# Mutational analysis of a nanobody designed against a BrnT family toxin

Target, a BrnT family toxin from Verrucomicrobiota: MEFDWINSPAGLGDLTPREVEETFEDPFSIRLLPELDDSSDARYFILGRAVSGKLLFTVFWTDGKRYRIIQSRVMTEAEAGFYERKNAELNN

Starting nanobody: QVQLVESGGGLVQAGDSLRLSCAASGRTFGIQSMAWFRQAPGKEREFVAAIRWIGGSTYYADSVRGRFTISKDNAKNTVNLRMNSLKSEDTAIYYCAALVPRISESTGEPTDTEYWGQGTQVTVSS

A model of the two together, with the target as the first chain:
């Protein structure tokens, strides 16, 4: 997995690139697609937990080998709830 | 779109082994987990086994634990179900399923989407 940090990551706010990369190594991370299948929309989403415990929502592009981070932020309550529910379902 | 194709079903005798495969194609990057379900005639469809795509954790119904093994092949986007010590009560149509979460356009919130294969028949005779 190789990250492409083109131009200072203005879409991260106070987050660091390392924190974002850590969420991709989260064994409980959840990848999401856009609802509509639009060939011009190459974006993906991930819900993941950084080592610090921060729960992040990240927008990115990938060709399967390289990853370009577009935006990352702390999860909303709805996103965190989805993350926790999906992981709890599998543990039961 | 994600497409699932099962293979490997057939007629076997009790005590035999069988391996089912499920090949996923299309937008497979979004697959969260894959699972096998089965449905015997006159019965409700029941969970058999599941595997998380990331991390590889596996889960089994009590009725198959110790006899069935689910595994995945990342390079081929396939999930396999190795079924050992088959019994007549394992007779069913086996369905492959994939869970693919999406961001809803109307709410902006995460939602689940399920994809199902067409099923493969497994028949265990005495």
């Amino acid at each position: 997995m190789e990250f492409d940090w083109i131009n200072s990551p203005a879409g991260l706010g106070d987050l660091t690139p390392r924190e974002v990369e850590e969420t991709f190594e989260d064994p409980f991370s959840i990848r999401l697609l856009p609802e509509l299948d639009d060939s011009s929309d190459a974006r993906y989403f991930i819900l993941g937990r950084a080592v610090s415990g921060k729960l992040l929502f990240t927008v990115f592009w990938t060709d399967g080998k390289r990853y370009r981070i577009i935006q990352s932020r702390v999860m909303t309550e709805a996103e965190a709830g989805f993350y926790e529910r999906k992981n709890a379902e599998l543990n039961n | 779109q994600v497409q699932l194709v099962e293979s490997g079903g057939g007629l076997v005798q009790a005590g035999d082994s069988l391996r089912l495969s499920c090949a996923a194609s299309g937008r497979t990057f979004g697959i969260q987990s894959m699972a096998w379900f089965r449905q015997a005639p006159g019965k409700e469809r029941e969970f058999v086994a599941a595997i998380r795509w990331i991390g590889g954790s596996t889960y089994y119904a009590d009725s198959v634990r110790g006899r069935f093994t689910i595994s995945k092949d990342n390079a081929k986007n396939t999930v396999n179900l190795r079924m050992n010590s088959l019994k007549s009560e394992d007779t069913a149509i086996y369905y492959c399923a994939a869970l693919v979460p999406r961001i809803s356009e109307s709410t902006g919130e995460p939602t689940d989407t399920e994809y199902w294969g067409q099923g493969t028949q497994v028949t265990v005779s005495s």

The site centers on the target strand from Ile30 to Pro34, with its neighboring strands, an acidic loop and a helix bearing Phe82 and Lys86. Nanobody CDR3 pairs its backbone with target Leu33 and Glu35. In CDR1, Phe29 rests among target Arg31, Tyr44, Phe60, Thr62 and Tyr67, while Arg52 of CDR2 hydrogen-bonds to the target backbone from Pro27 to Ser29.

Numbering is sequential along each chain, without an antibody scheme, and residues belong to the nanobody unless assigned to the target. All structures are computed, so every effect on binding is a prediction rather than a measurement. Each step is compared with the parent sequence, the best design up to that point.

## 1. R27D and G30K

With R27D and G30K, predicted affinity falls sharply, and both are discarded. Arg27 originally forms a salt bridge with target Asp37, and Gly30 lies near target Arg31 and Leu33. The variant cannot be placed reliably, so charge repulsion at either position is only a possible cause.

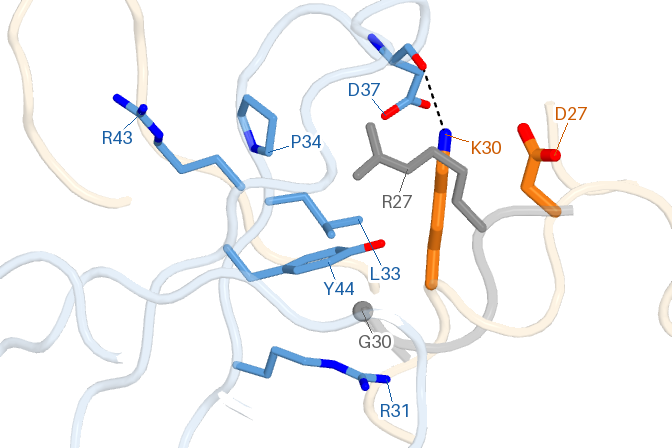
R27D and G30K near target Arg31, Leu33 and Asp37, with old side chains gray, new ones orange and target residues blue. Each close-up shows one of several predicted models, with close polar atoms joined by dashes; the description keeps to bonds found in a majority of the models.

## 2. T111Y

The T111Y variant is expected to be a much stronger binder and becomes the parent sequence. In CDR3, Thr111 only grazes target Phe82, whereas Tyr111 lies against target Glu35 and hydrogen-bonds to it. The longer side chain probably helps by bringing a hydroxyl within reach of this acid. Ser104 also gains a hydrogen bond to target Glu35, and Glu105 trades its loop contacts for a salt bridge with target Arg43.

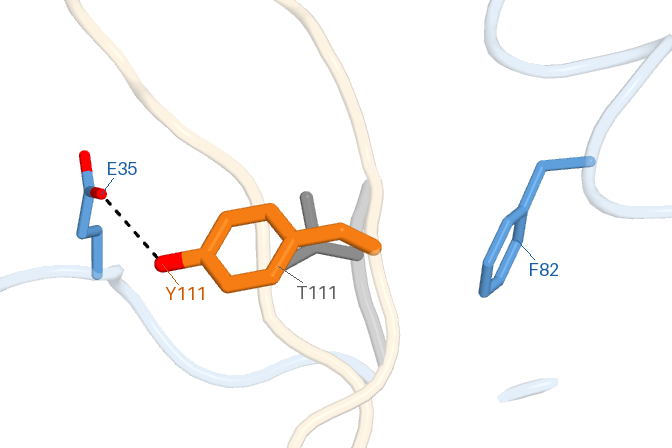
T111Y with target Glu35 and Phe82.

## 3. G30K and P110Q

Predicted affinity is far lower with G30K and P110Q, and neither is kept. Pro110 contacts target Ala78 and Phe82 in the parent sequence, but the variant has no dependable binding geometry. Lys30 is shared with step 1, which suggests, without isolating it, that it fits poorly beside target Arg31.

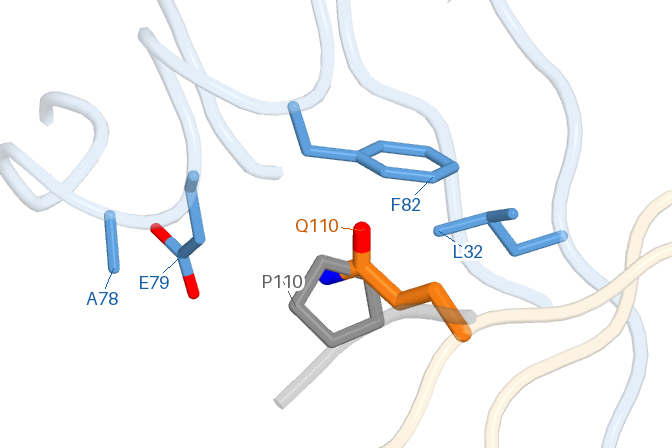
P110Q with target Leu32, Ala78, Glu79 and Phe82.

## 4. Y59W and D112E

Y59W and D112E leave predicted affinity essentially unchanged, so the parent sequence stands. Trp59 still covers target Leu90, although the tyrosine's hydrogen bond to that backbone is lost. Glu112 preserves the salt bridge with target Lys86 and the contact with target Phe82.

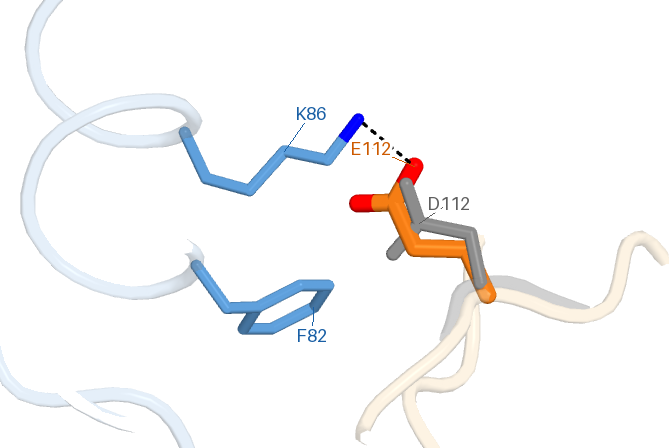
D112E with target Phe82 and Lys86.

## 5. E105Y and D112E

Predicted affinity falls with E105Y and D112E, and the pair is dropped. Tyr105 contacts target Pro34 to Leu36 but gives up the salt bridge with target Arg43. That loss is a likely cause, since D112E is tolerated in step 4, although here Glu112 also approaches the like-charged target Glu89.

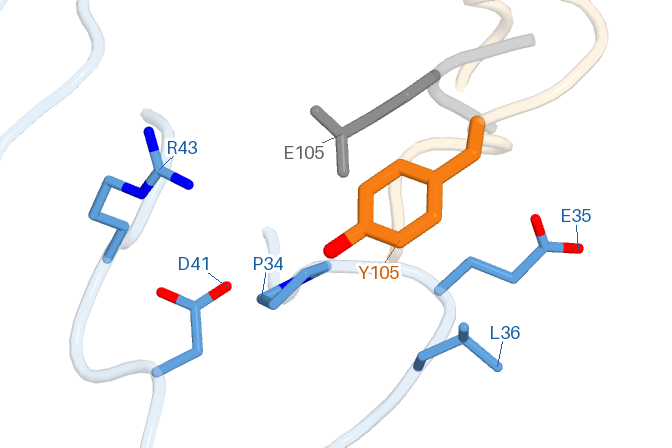
E105Y with target Pro34, Glu35, Leu36 and Arg43.

## 6. G30A and I103Y

Predicted affinity rises with G30A and I103Y, and both enter the parent sequence. Where glycine made little contact, Ala30 meets target Leu32, Leu33 and Tyr44. Tyr103 retains the isoleucine's backbone pairing and packing against target Phe45, Phe57 and Glu79, adding contact with target Leu32 and a hydrogen bond to target Glu79. Either mutation could contribute by filling the interface more fully.

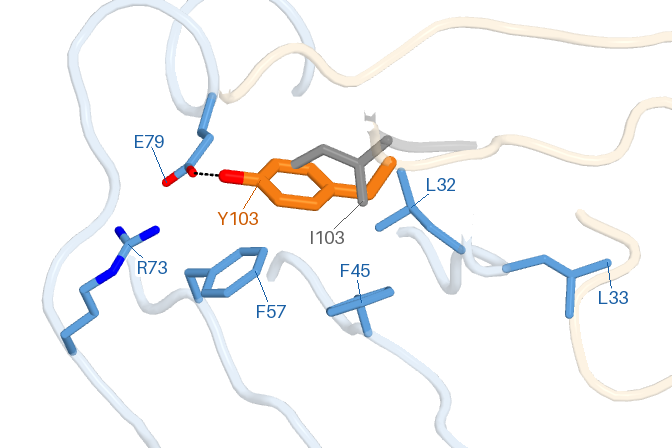
I103Y with target Leu32, Phe45, Phe57 and Glu79.

## 7. I54E and R102K

Predicted affinity holds steady with I54E and R102K, which are not adopted. Glu54 largely loses the isoleucine's packing against target Pro27 and Arg31. Lys102 only brushes the strand where arginine hydrogen-bonded to the backbone of target Pro34. These contacts appear dispensable, though a new hydrogen bond from Gln32 to target Lys86 may compensate.

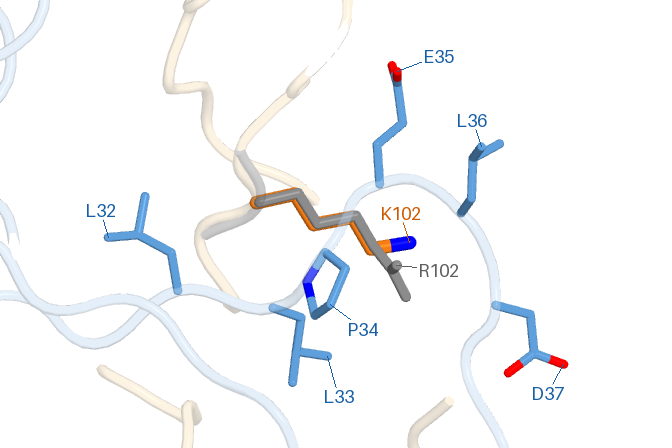
R102K with target Leu33, Pro34 and Glu35.

## 8. R27E and Y103S

The variant carrying R27E and Y103S is expected to be a much weaker binder and is set aside. Its placement is uncertain, so any explanation rests on the parent sequence. Serine is probably too small to replace Tyr103 against target Phe45 and Phe57. Glutamate cannot donate the side-chain hydrogen bonds that Arg27 offers near target Asp41 and Tyr44.

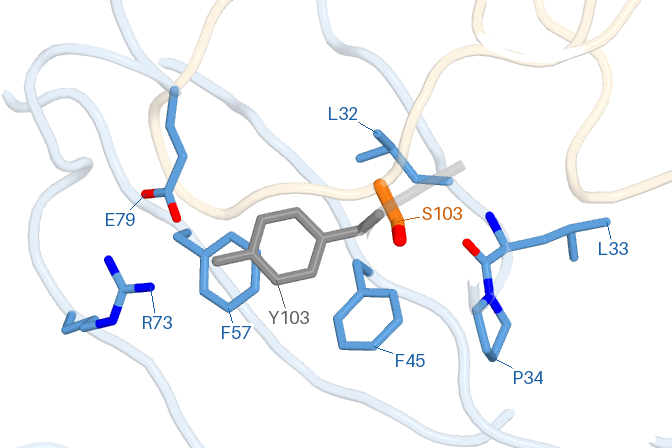
Y103S, laid onto the pose of the parent sequence, with target Phe45, Phe57 and Glu79.

## 9. P101R

Predicted affinity is lower with P101R, so proline stays. Arg101 keeps the backbone hydrogen bond to target Leu33 and the contact with target Phe82, but leaves target Ile30 and Leu32 and approaches target Lys86. Lost hydrophobic packing and repulsion between positive charges plausibly explain the decline.

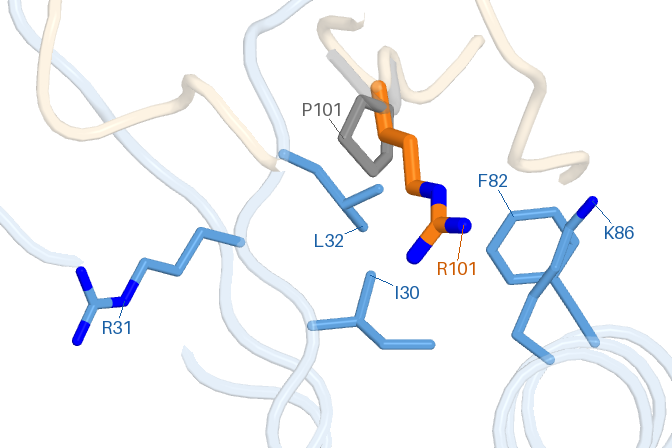
P101R with target Ile30, Leu32, Phe82 and Lys86.

## 10. I54V and E105R

With I54V and E105R, predicted affinity falls, and the parent sequence is retained. The shorter Val54 no longer reaches target Arg31. Arg105 still touches target Phe45 but faces target Arg43 with a like charge instead of a salt bridge. Given the tolerance of position 54 in step 7, the charge reversal is the likelier cause.

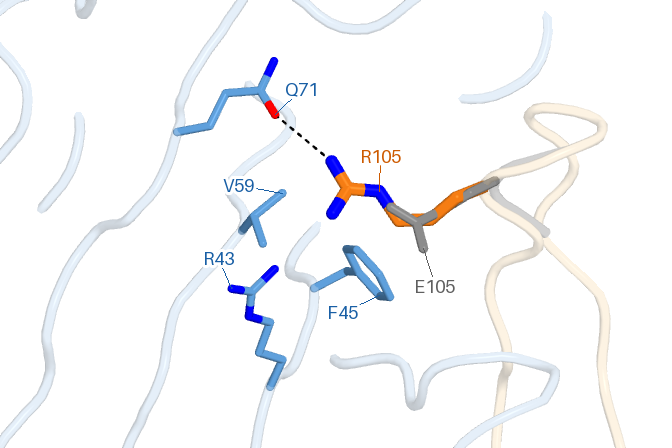
E105R with target Arg43 and Phe45.

## 11. Y103L and E105I

Y103L with E105I is expected to give a weaker binder and is not carried forward. Leu103 still contacts target Phe45 and Phe57 but loses target Leu32 and Glu79. Ile105 cannot form a salt bridge with target Arg43. Hydrophobic bulk alone seems insufficient for this partly charged surface.

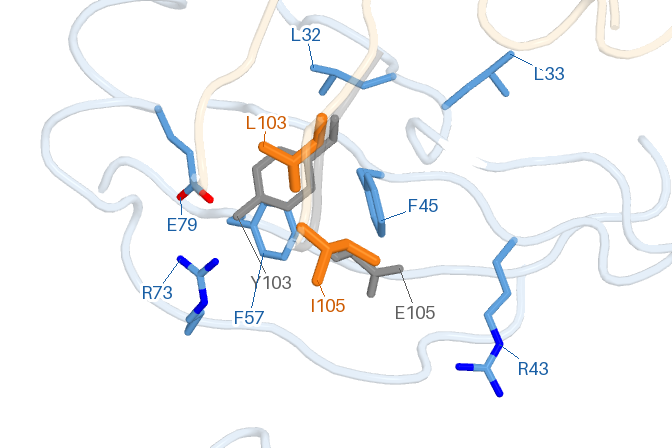
Y103L and E105I with target Arg43, Phe45, Phe57 and Glu79.

## 12. S106E and D112G

Predicted affinity is about the same with S106E and D112G, and neither is retained. Glu106 puts a negative charge near target Glu35, which serine scarcely contacted, and Gly112 loses the salt bridge with target Lys86. Both changes look unfavorable, so the contacts do not readily explain the result, although Tyr59 gains a hydrogen bond to target Asn91.

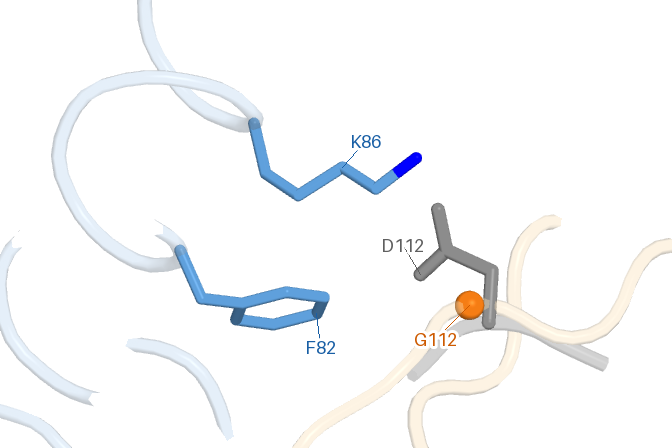
D112G with target Phe82 and Lys86.

## 13. E105S and P110V

Predicted affinity falls with E105S and P110V, and both are dropped. Val110 reproduces the proline's contacts with target Glu79 and Phe82, but Ser105 leaves target Arg43 and Phe45 without finding a stable partner. Tyr103 also disengages from target Glu79, so the cost may be partly indirect.

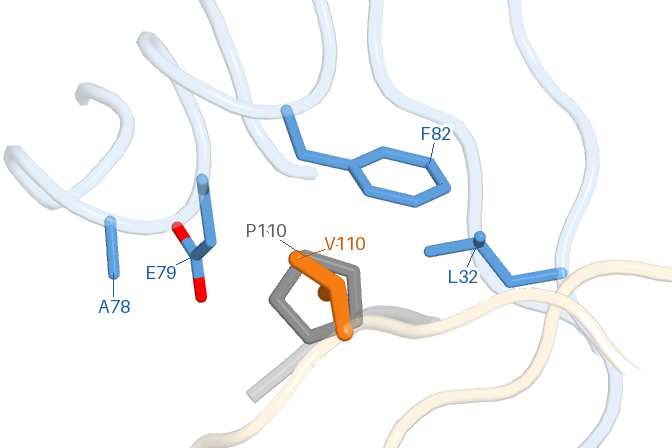
P110V with target Glu79 and Phe82.

## 14. A30D and P101V

With A30D and P101V, predicted affinity is much lower, and the parent sequence stands. Val101 keeps the proline's contacts. Asp30, however, loses target Leu32 and Tyr44 and sits near target Asp37, while Arg27 loses hydrogen bonds to the target backbone. Placing an acid beside the acidic loop is the more probable cause.

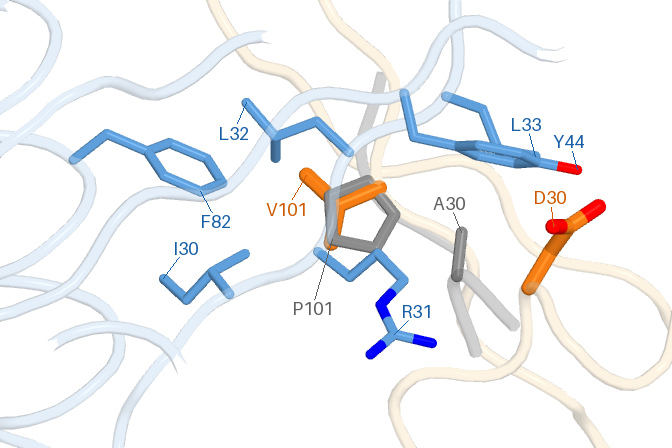
P101V and A30D with target Ile30, Leu32, Leu33, Tyr44 and Phe82.

## 15. Y103M and E105T

The Y103M and E105T variant is expected to be a weaker binder and is discarded. Met103 preserves much of the tyrosine's packing but not its hydrogen bond to target Glu79. Thr105 hydrogen-bonds to target Glu35 in place of the salt bridge with target Arg43, which apparently does not offset the losses.

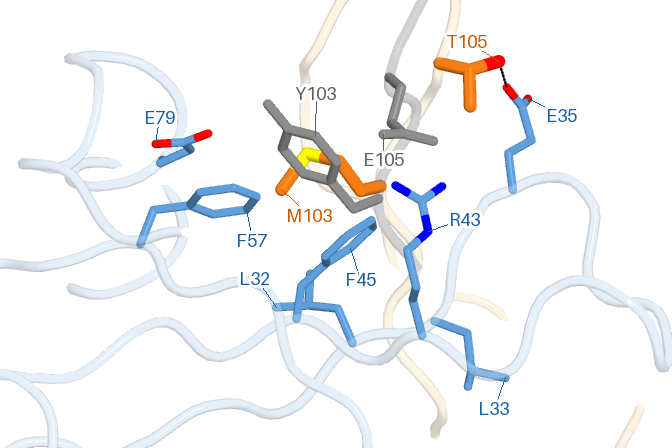
Y103M and E105T with target Glu35, Arg43, Phe45 and Glu79.

## 16. R27D and F29P

Predicted affinity falls steeply with R27D and F29P, so neither is kept. Asp27 loses the arginine's hydrogen bonds and lies near the like-charged target Asp37. Of the broad patch covered by Phe29, proline reaches only target Tyr44. Repulsion and lost aromatic packing may both contribute.

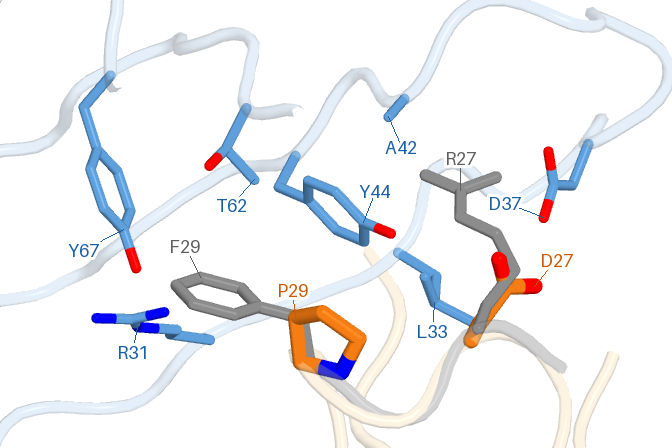
R27D and F29P with target Arg31, Asp37, Tyr44 and Tyr67.

## 17. R27S and Y59H

R27S and Y59H make little difference to predicted affinity and are not adopted. Ser27 replaces the arginine's contacts with a hydrogen bond to target Asp37, and His59 loses contact with target Leu90. Arginine thus seems unnecessary at position 27, and the losses seen with acids there may reflect their charge or the accompanying mutations.

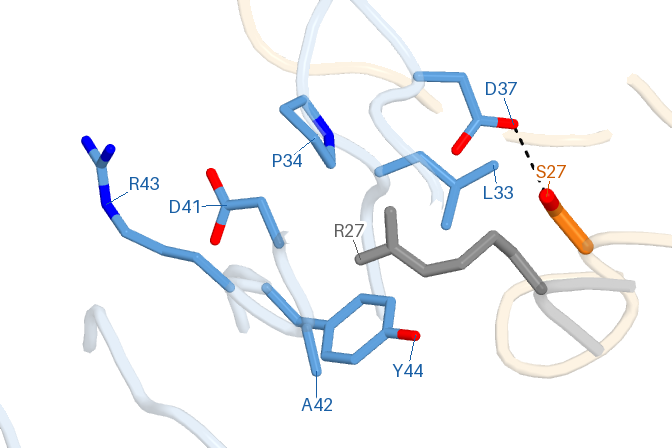
R27S with target Leu33, Asp37, Asp41 and Tyr44.

## 18. Q32L and R102Y

Predicted affinity is higher with Q32L and R102Y, and both are carried forward. Leu32, like the glutamine before it, only skims target Ile30 and Lys86. Tyr102 stays against target Leu33 but loses target Pro34 and Glu35, and Arg27 also sheds hydrogen bonds. The contacts do not explain the gain, and neither mutation can be credited alone.

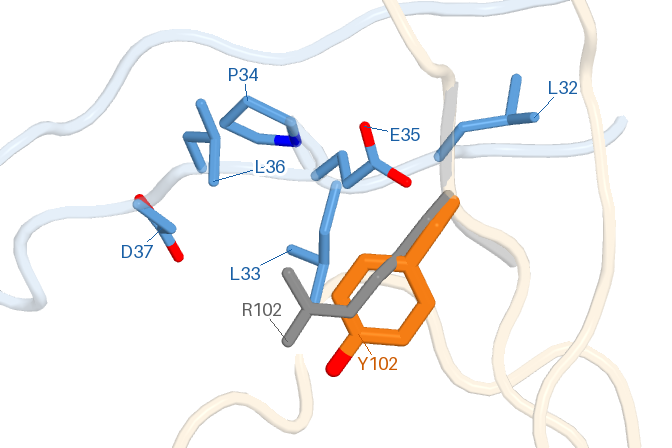
R102Y with target Leu33, Pro34 and Glu35.

## The resulting design and the target's preferences

The best design carries G30A, Q32L, R102Y, I103Y and T111Y, and its predicted affinity is much higher than that of the starting nanobody.

Final sequence: QVQLVESGGGLVQAGDSLRLSCAASGRTFAILSMAWFRQAPGKEREFVAAIRWIGGSTYYADSVRGRFTISKDNAKNTVNLRMNSLKSEDTAIYYCAALVPYYSESTGEPYDTEYWGQGTQVTVSS

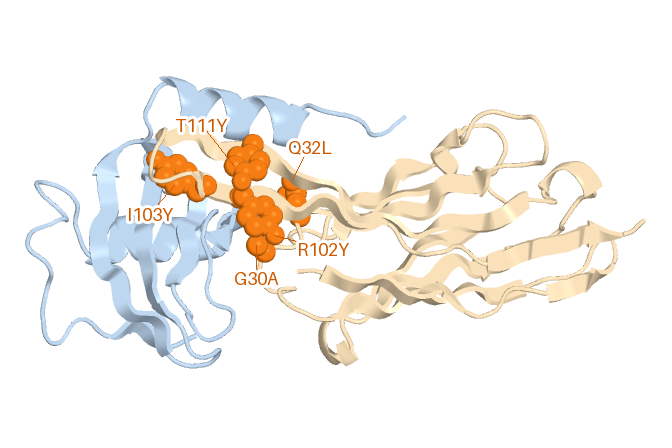
The final complex, with the target pale blue, the nanobody pale orange and side chains that differ from the start as orange spheres.

The predictions favor a CDR3 that pairs its backbone with target Leu33 and Glu35 and combines packing with matched polar groups. Tyr111 against target Glu35 has the clearest support from a single mutation. Position 101 favors a compact nonpolar residue such as proline beside target Ile30, Leu32 and Phe82. Paired mutations point to tyrosine at 103, spanning target Phe45, Phe57 and Glu79, and an acid at 105 facing target Arg43. In CDR1, they suggest an aromatic ring at 29 and a small, uncharged residue at 30. Arg52 keeps its hydrogen bonds to the target backbone, but is never varied.

Positions 54, 59, 102, 106 and 112 appear more tolerant. The predictions disfavor arginine at 101 and, on the evidence of paired mutations, acids at 27, either charge at 30, loss of the rings at 29 or 103, and removal of the negative charge at 105.